Side-chain recognition between a nanobody and YgiN

The target is the quinol monooxygenase YgiN from Pseudomonadota: MYGLIGKFRAVPGQRDALVAILLEDVSAMPGCLSYVVAQDPGDADALWVTEVWDSRASHQASLSLPQVKDAIARAMPLIAGLDQHIETVPAGGYGIRAPG

The starting binder is a nanobody of 126 residues: QVQLVESGGGLVQPGGSLRLSCVASGFTDLFTLFLDMGWFRQAPGKEREGLSRITGGRQDTTSYSDSVKGRFTISRDNAKNTVYLQMNSLKPEDTAVYYCARSKRPHTSDWDFAYWGQGTQVTVSS

Backbone model:
């Protein structure tokens, strides 16, 4: 399994719009086992994205999906920066889809 | 997969100038779009040397090694997804293969970069 944890900084006032874009059409990503977008309770401009994939290759392949490319293009102008970027090797957990 | 492609190398006389470009192709990942970019070089028989770096995002924070400070300038064009290295007052000691790279973490204070380009040769000959 391949895990990603990131903290994005939204352009001020744009966090809700950015969250909405990141949550569009998330159910059709082959090899994605978990995908969560969360607001930072201590910073109105910050949000977290937590991803679990069956492999690094599945994550890389998702970047070619039309809906993913479109979401990235629309999200980019709403992002001021990236505060955290962490790669993990998930060992398992509750609420993770079975590799399929 | 993301590829970094350097260009703009060549043969130049001492005191001359070159502008290197680094274009990210096939790149669509939001995480890596906002990581830091850096320029490195490696001369024959020497270790790879970090030259300059620029932060990702909308604010451009830059830093330089002492060997190039005042002569080299890093810049970025977000619309073209391109990072530049303007090299002025070139010396024979600047002869090397030049690489661009992307950091592993945002806001890095070290030279711990990854995702290297193929490199472009710069030759400064008298």
């Amino acid at each position: 399994m391949y895990g990603l944890i990131g903290k994005f900084r939204a352009v001020p006032g744009q966090r809700d719009a950015l969250v909405a874009i990141l949550l569009e059409d998330v159910s059709a990503m082959p090899g994605c086992l978990s995908y969560v977008v969360a607001q930072d309770p201590g910073d109105a401009d910050a949000l977290w994205v937590t991803e679990v994939w069956d492999s690094r290759a599945s994550h890389q392949a998702s970047l070619s999906l039309p809906q993913v490319k479109d979401a990235i293009a629309r999200a980019m102008p709403l992002i001021a920066g990236l505060d955290q970027h962490i790669e993990t090797v998930p060992a398992g957990g509750y609420g993770i889809r079975a590799p399929g | 997969q993301v590829q970094l492609v350097e260009s703009g190398g060549g043969l130049v006389q001492p005191g001359g100038s070159l502008r290197l470009s680094c274009v990210a192709s096939g790149f669509t990942d939001l995480f890596t779009l906002f990581l830091d970019m850096g320029w490195f070089r490696q001369a024959p028989g020497k270790e790879r040397e970090g030259l300059s770096r620029i932060t990702g995002g909308r604010q451009d924070t830059t830093s330089y090694s002492d060997s190039v400070k005042g002569r080299f300038t890093i810049s970025r064009d977000n619309a073209k997804n391109t990072v530049y290295l303007q090299m002025n007052s070139l010396k024979p000691e600047d002869t090397a293969v030049y690489y661009c790279a992307r950091s592993k973490r945002p806001h890095t204070s070290d030279w711990d970069f990854a995702y290297w380009g193929q490199g472009t040769q710069v030759t400064v000959s008298s």

The site on YgiN combines strand residues, including L4, G6, F8 and A80 to H85, with helical residues such as L63, I72 and M76. The binder meets it mainly through its CDR1 loop, supported by CDR2 and CDR3. Numbering is sequential along each chain and follows no antibody scheme. Every structure here is modelled, and every statement about binding is a prediction drawn from those models, not a measurement.

The first round makes F31E in CDR1, where the phenylalanine lies against target L4, G6, F8, V49, L82 and H85. This mutation is predicted to strongly disfavor binding. The variant has no reliable pose, probably because a charge is costly to bury on so nonpolar a surface. The starting design remains the reference, the best design so far, on which each mutation is made and judged.

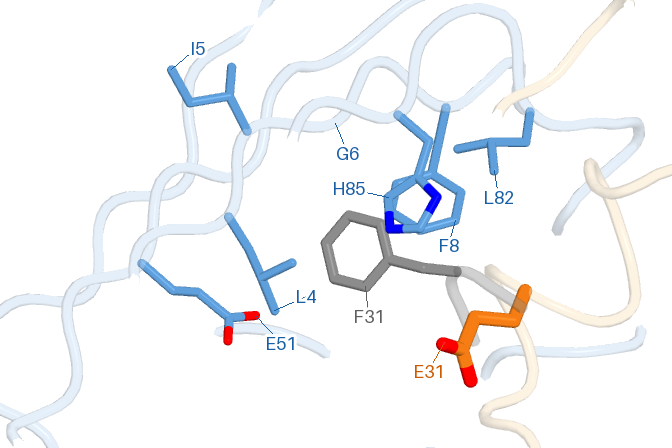
F31E laid onto the reference pose, with the old side chain gray, the new one orange and target residues, including L4, F8 and L82, blue. In every panel, a dashed line is a polar contact in that particular model; only those that persist from model to model count as bonds in the text.

T32D alters a CDR1 threonine with no lasting target contact. According to the prediction, it makes the binder no better or worse at holding the target. The aspartate also finds no steady partner, which may explain the tolerance despite some shifted contacts elsewhere. It is not kept.

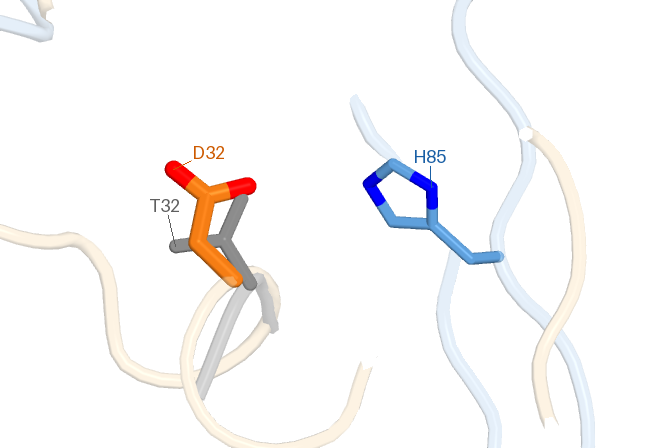
T32D with target H85.

L30H replaces a CDR1 leucine nestled among target F8, I72, M76 and I79. The L30H form is expected to grip the target far less tightly. Its placement is uncertain, and a polar ring seems a poor substitute for leucine in these hydrophobic surroundings.

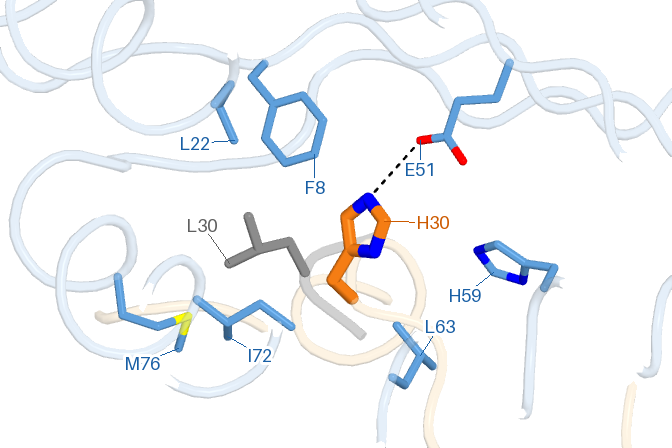
L30H with target F8, I72, M76 and nearby residues.

L30I exchanges the same leucine for its isomer. The change seems to hurt predicted binding. No dependable pose emerges, but since size and hydrophobicity are preserved, the likely cause is shape: isoleucine branches closer to the backbone.

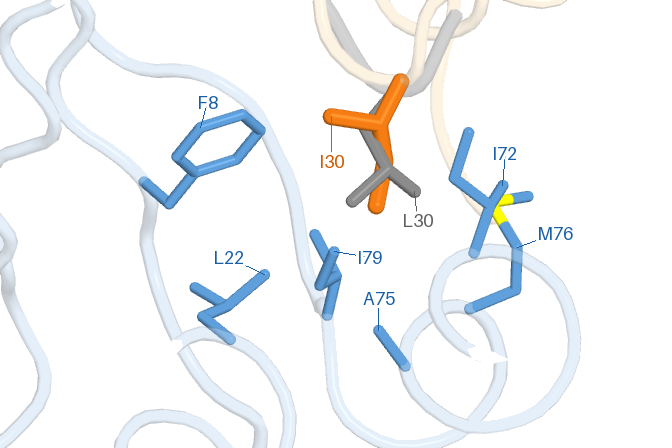
L30I with target F8, I72, M76 and I79.

R58H lies in CDR2, where the arginine touches target V11, P77 and A80 and hydrogen-bonds to the backbone at P77, I79 and A80. The mutation renders the modelled binder neither more nor less potent. Histidine rests on target M76 and bonds to the backbone of M76 and I79, while binder F34 also reaches M76. The trade appears even, and the reference stands.

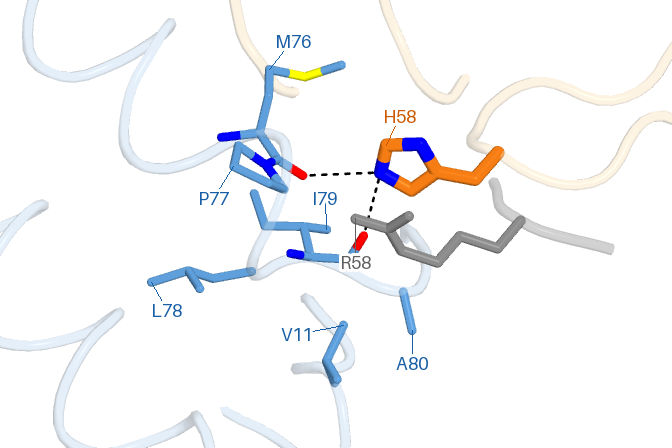
R58H with target V11, M76, P77, I79 and A80.

L30W puts the largest side chain in place of the leucine beside target F8, I72, M76 and I79. The computed result is that this variant binds worse. It cannot be placed with confidence, plausibly because the indole is too bulky for the space that leucine fills.

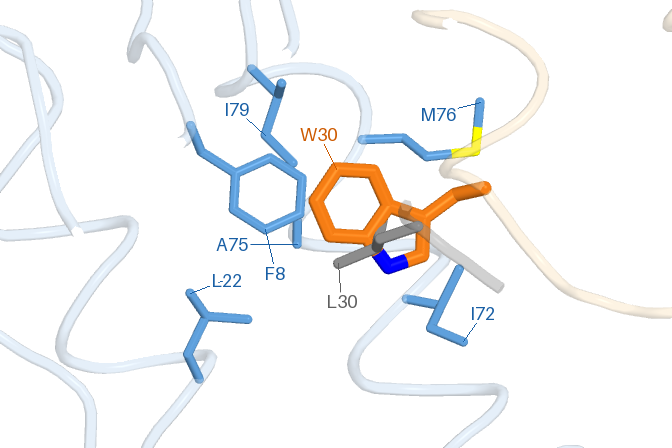
L30W laid onto the reference pose, near target F8, I72, M76 and I79.

D29H changes a CDR1 aspartate that leans on target H59 and L63. In the model, this substitution heavily disfavors binding. There is no trustworthy pose, and the old contacts do not explain so large a loss. The small acidic side chain may help to shape the loop.

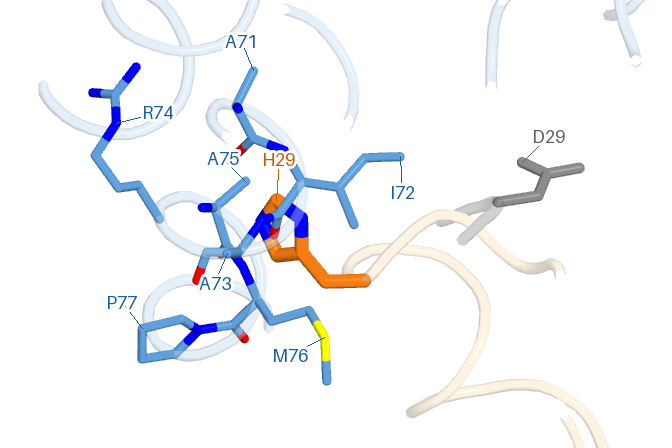
D29H laid onto the reference pose, with target A71 through P77.

T28L removes a CDR1 threonine that hydrogen-bonds to the backbone of target L63. According to the prediction, it makes the binder better at holding the target. The leucine only grazes target L63 and I72, but binder F27 now meets target K69 and binder F34 meets target M76. The benefit may therefore come from how the whole loop settles. T28L is carried forward in the new reference.

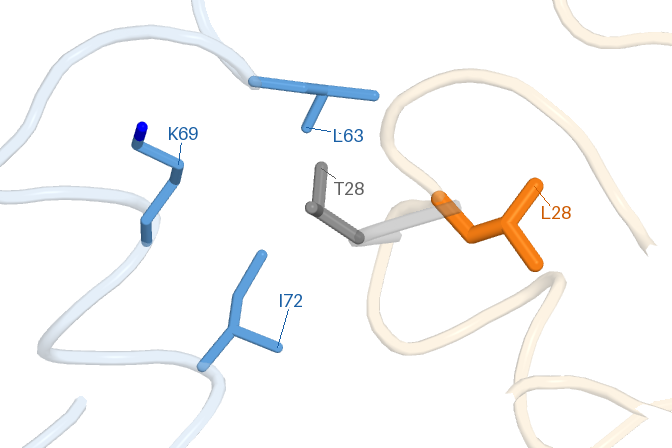
T28L with target L63, K69 and I72.

L30G strips away the leucine side chain, which in this reference touches target A75 as well as F8, I72, M76 and I79. The L30G form is predicted to grip much less tightly. No clear pose is found. Glycine presumably leaves the hydrophobic pocket empty and loosens the loop.

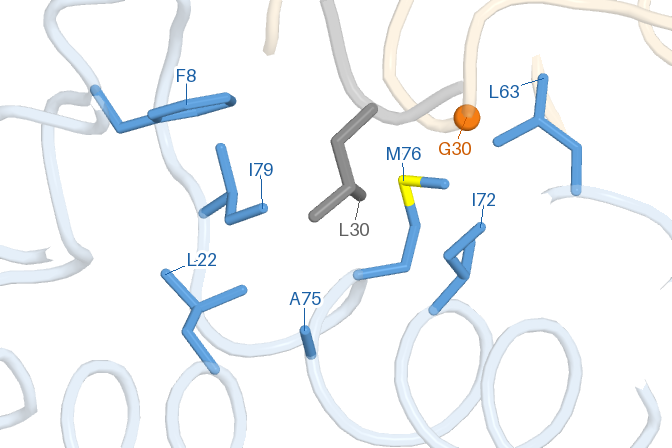
L30G with target F8, I72, A75, M76 and I79.

L30Y offers the same pocket a tyrosine. The change seems to hurt computed binding badly. The model does not settle on a placement, and a rigid ring with a polar tip probably matches neither the shape nor the chemistry of the pocket.

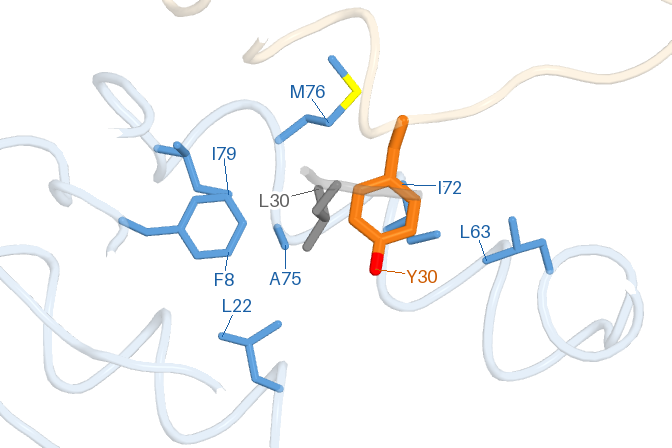
L30Y laid onto the reference pose, near target F8, I72, A75 and M76.

L30W is now made alongside T28L, again replacing the leucine between target F8 and the helix bearing I72 and M76. It renders the binder less potent in the prediction. This time a pose is available: tryptophan touches target F8, L22, L63 and I72 and hydrogen-bonds to E51, but gives up A75, M76 and I79. Binder F27 loses contacts, and binder D29 leaves target L63 and approaches the like charge of target E87. Fitting the ring apparently displaces its neighbors at a cost that the new bond does not repay.

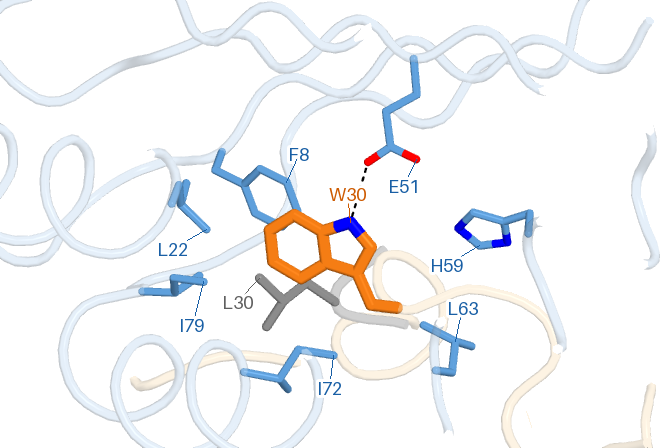
L30W with target F8, L22, E51, L63 and I72.

P106H alters CDR3, where the proline sits against the target strand at L82, D83 and Q84. The predicted outcome is a variant that binds far worse. Its pose is unresolved. Histidine may be too large for this spot, and it lacks the backbone restraint of proline.

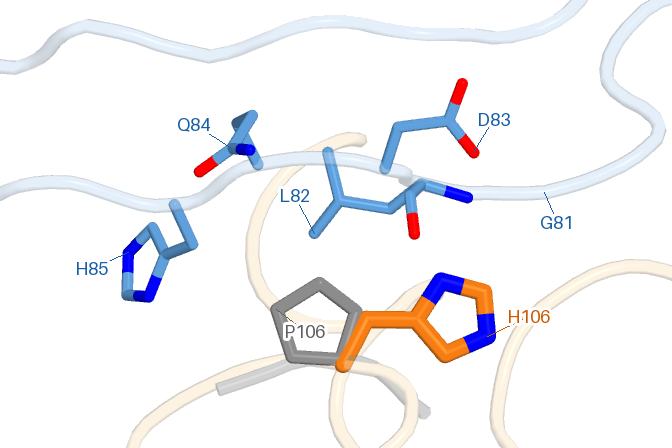
P106H laid onto the reference pose, beside target G81 through H85.

F34D replaces a CDR1 phenylalanine that covers target M76, I79, G81 and L82. Aspartate in this part of the binder is computed to disfavor binding severely. No convincing pose remains, as might follow from removing a nonpolar contact and pressing a charge against hydrophobic side chains.

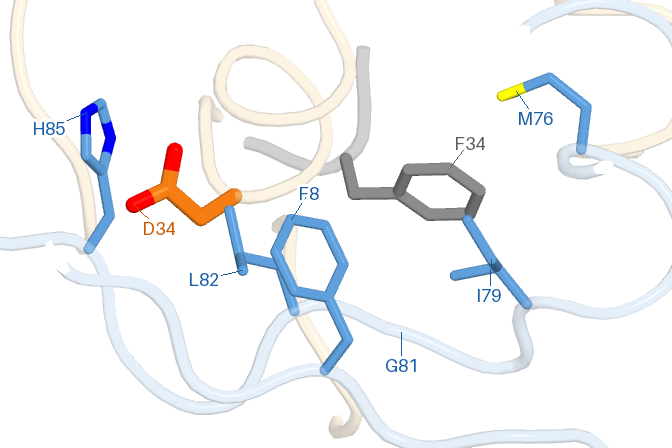
F34D with target M76, I79, G81 and L82.

P106V substitutes valine for the proline on target L82, D83 and Q84. By prediction, the binder becomes worse at holding the target. Valine keeps those partners, but binder L35 loses its contact with target L82. A compact nonpolar residue thus seems a partial substitute, with the proline ring perhaps also fixing the local geometry. Proline stays.

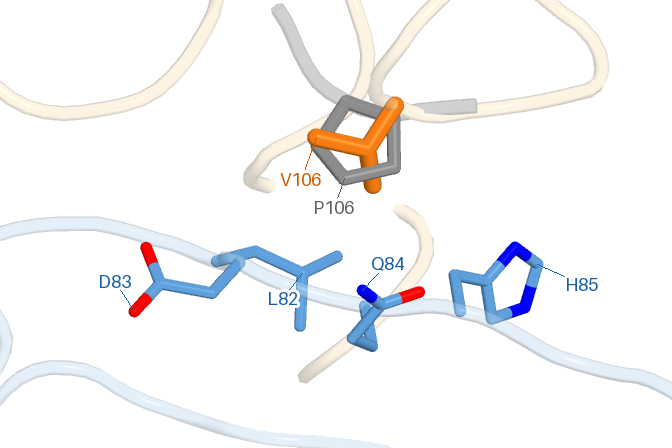
P106V with target L82, D83, Q84 and H85.

F31Y adds a hydroxyl to the CDR1 ring that lies on target L4, G6, F8, V49, L82 and H85. The F31Y form is predicted to grip the target more tightly. Tyrosine retains that packing except at V49 and forms a hydrogen bond to target E51. The bond likely outweighs the contacts lost by binder F27 and F34. Unlike glutamate, tyrosine preserves the aromatic surface while offering the target carboxylate a donor. F31Y joins T28L in the reference.

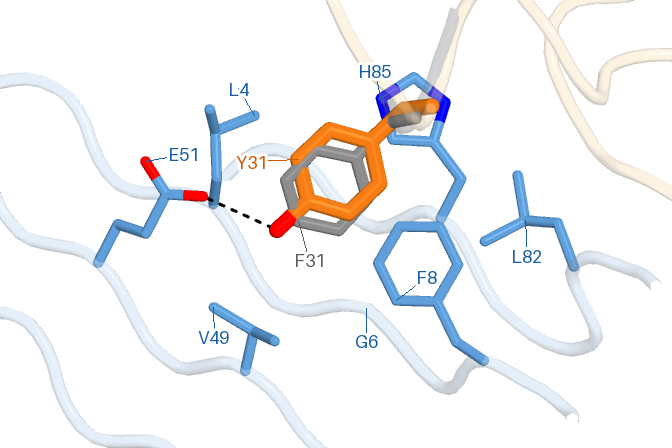
F31Y with target L4, F8, V49, E51, L82 and H85.

F34L exchanges a ring that now touches target I79 and L82 for a smaller aliphatic side chain. The change seems to help modelled binding. Leucine keeps both partners and adds target F8 and M76, while binder L30 gains contact with M76 and binder R58 gains packing and a backbone hydrogen bond with I79. Taken with F34D, this suggests that the position needs a hydrophobic residue and that leucine fits more closely than a flat ring. F34L enters the reference.

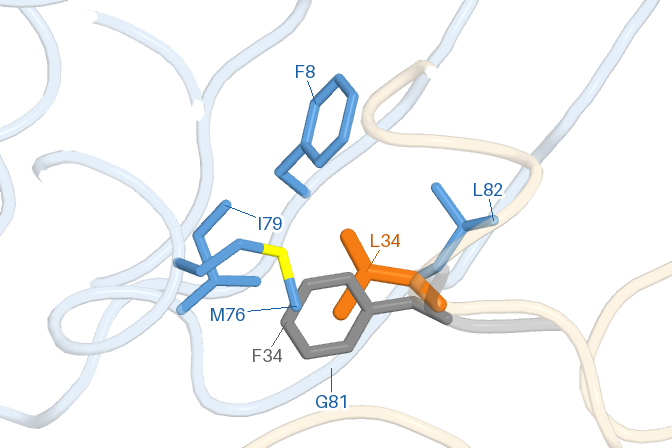
F34L with target F8, M76, I79 and L82.

G57V adds a side chain to a CDR2 glycine that brushes target I79, A80 and G81. It is expected to render the binder far less potent. Valine reaches target M76 and binder K104 gains a hydrogen bond with target H85, but binder R58 loses its packing on target V11 and I79 and its backbone bond to I79. Glycine probably permits a close approach or a turn that valine cannot match.

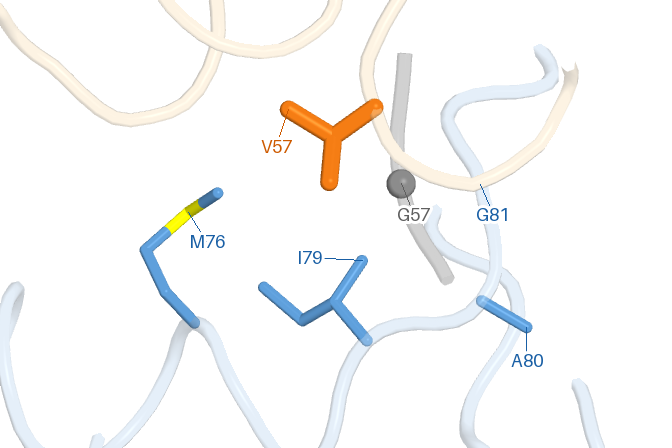
G57V with target M76, I79, A80 and G81.

F27L changes a CDR1 phenylalanine resting on target Q60 and L63. The upshot of the prediction is that this variant binds about as well as the reference. Leucine contacts target L63 and S64, and binder L30 picks up target A75. Either side chain seems adequate along this helix, and F27 is retained.

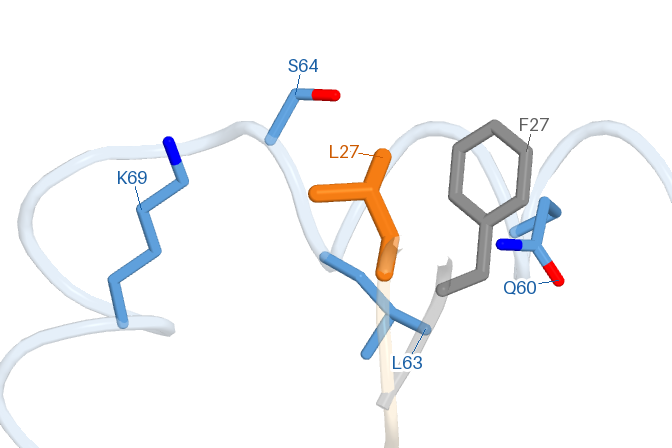
F27L with target Q60, L63, S64 and K69.

R58V shortens the CDR2 arginine, which now touches target V11, P77 and I79, bonds to the P77 backbone and pairs its own backbone with I79 and A80. The mutation is predicted to favor binding. Valine keeps the packing on P77 and the backbone pairing but sheds the rest, so its contacts alone do not explain the gain. With histidine also tolerated, the arginine side chain appears dispensable, and valine's preference for an extended backbone may steady the pairing. R58V is kept.

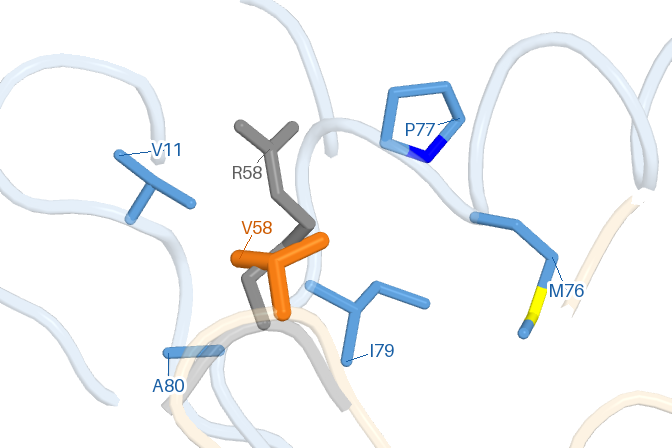
R58V with target V11, P77, I79 and A80.

The best design of the series carries T28L, F31Y, F34L and R58V. It ranks far above the start in predicted binding, and its interface is modelled with confidence.

Its sequence is: QVQLVESGGGLVQPGGSLRLSCVASGFLDLYTLLLDMGWFRQAPGKEREGLSRITGGVQDTTSYSDSVKGRFTISRDNAKNTVYLQMNSLKPEDTAVYYCARSKRPHTSDWDFAYWGQGTQVTVSS

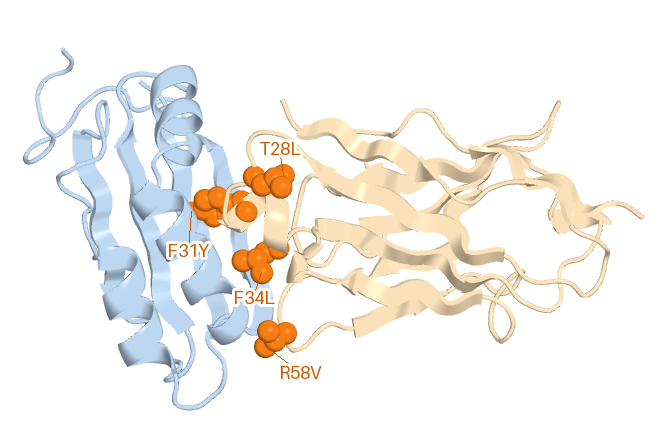
The whole final complex, with the target pale blue, the binder pale orange and the side chains that differ from the start as orange spheres.

Against this target, the predictions favor a closely fitted hydrophobic center built from binder positions 30, 31 and 34. Position 30 prefers leucine, facing target F8, I72, M76 and I79, over every alternative tried, even isoleucine. Position 31 does best with tyrosine, whose ring covers the strands while its hydroxyl reaches target E51. Position 34 prefers leucine to phenylalanine against target F8, M76, I79 and L82.

Around that center, the models favor leucine at binder position 28, aspartate at 29 and proline at 106. In CDR2 they favor glycine at 57 and valine at 58, with the backbone paired to target I79 and A80. Binder positions 27 and 32 tolerate the substitutions tried. The changes to avoid, by prediction, are acidic residues at 31 or 34, rings or glycine at 30, histidine at 29, added bulk at 57 and loss of the proline at 106.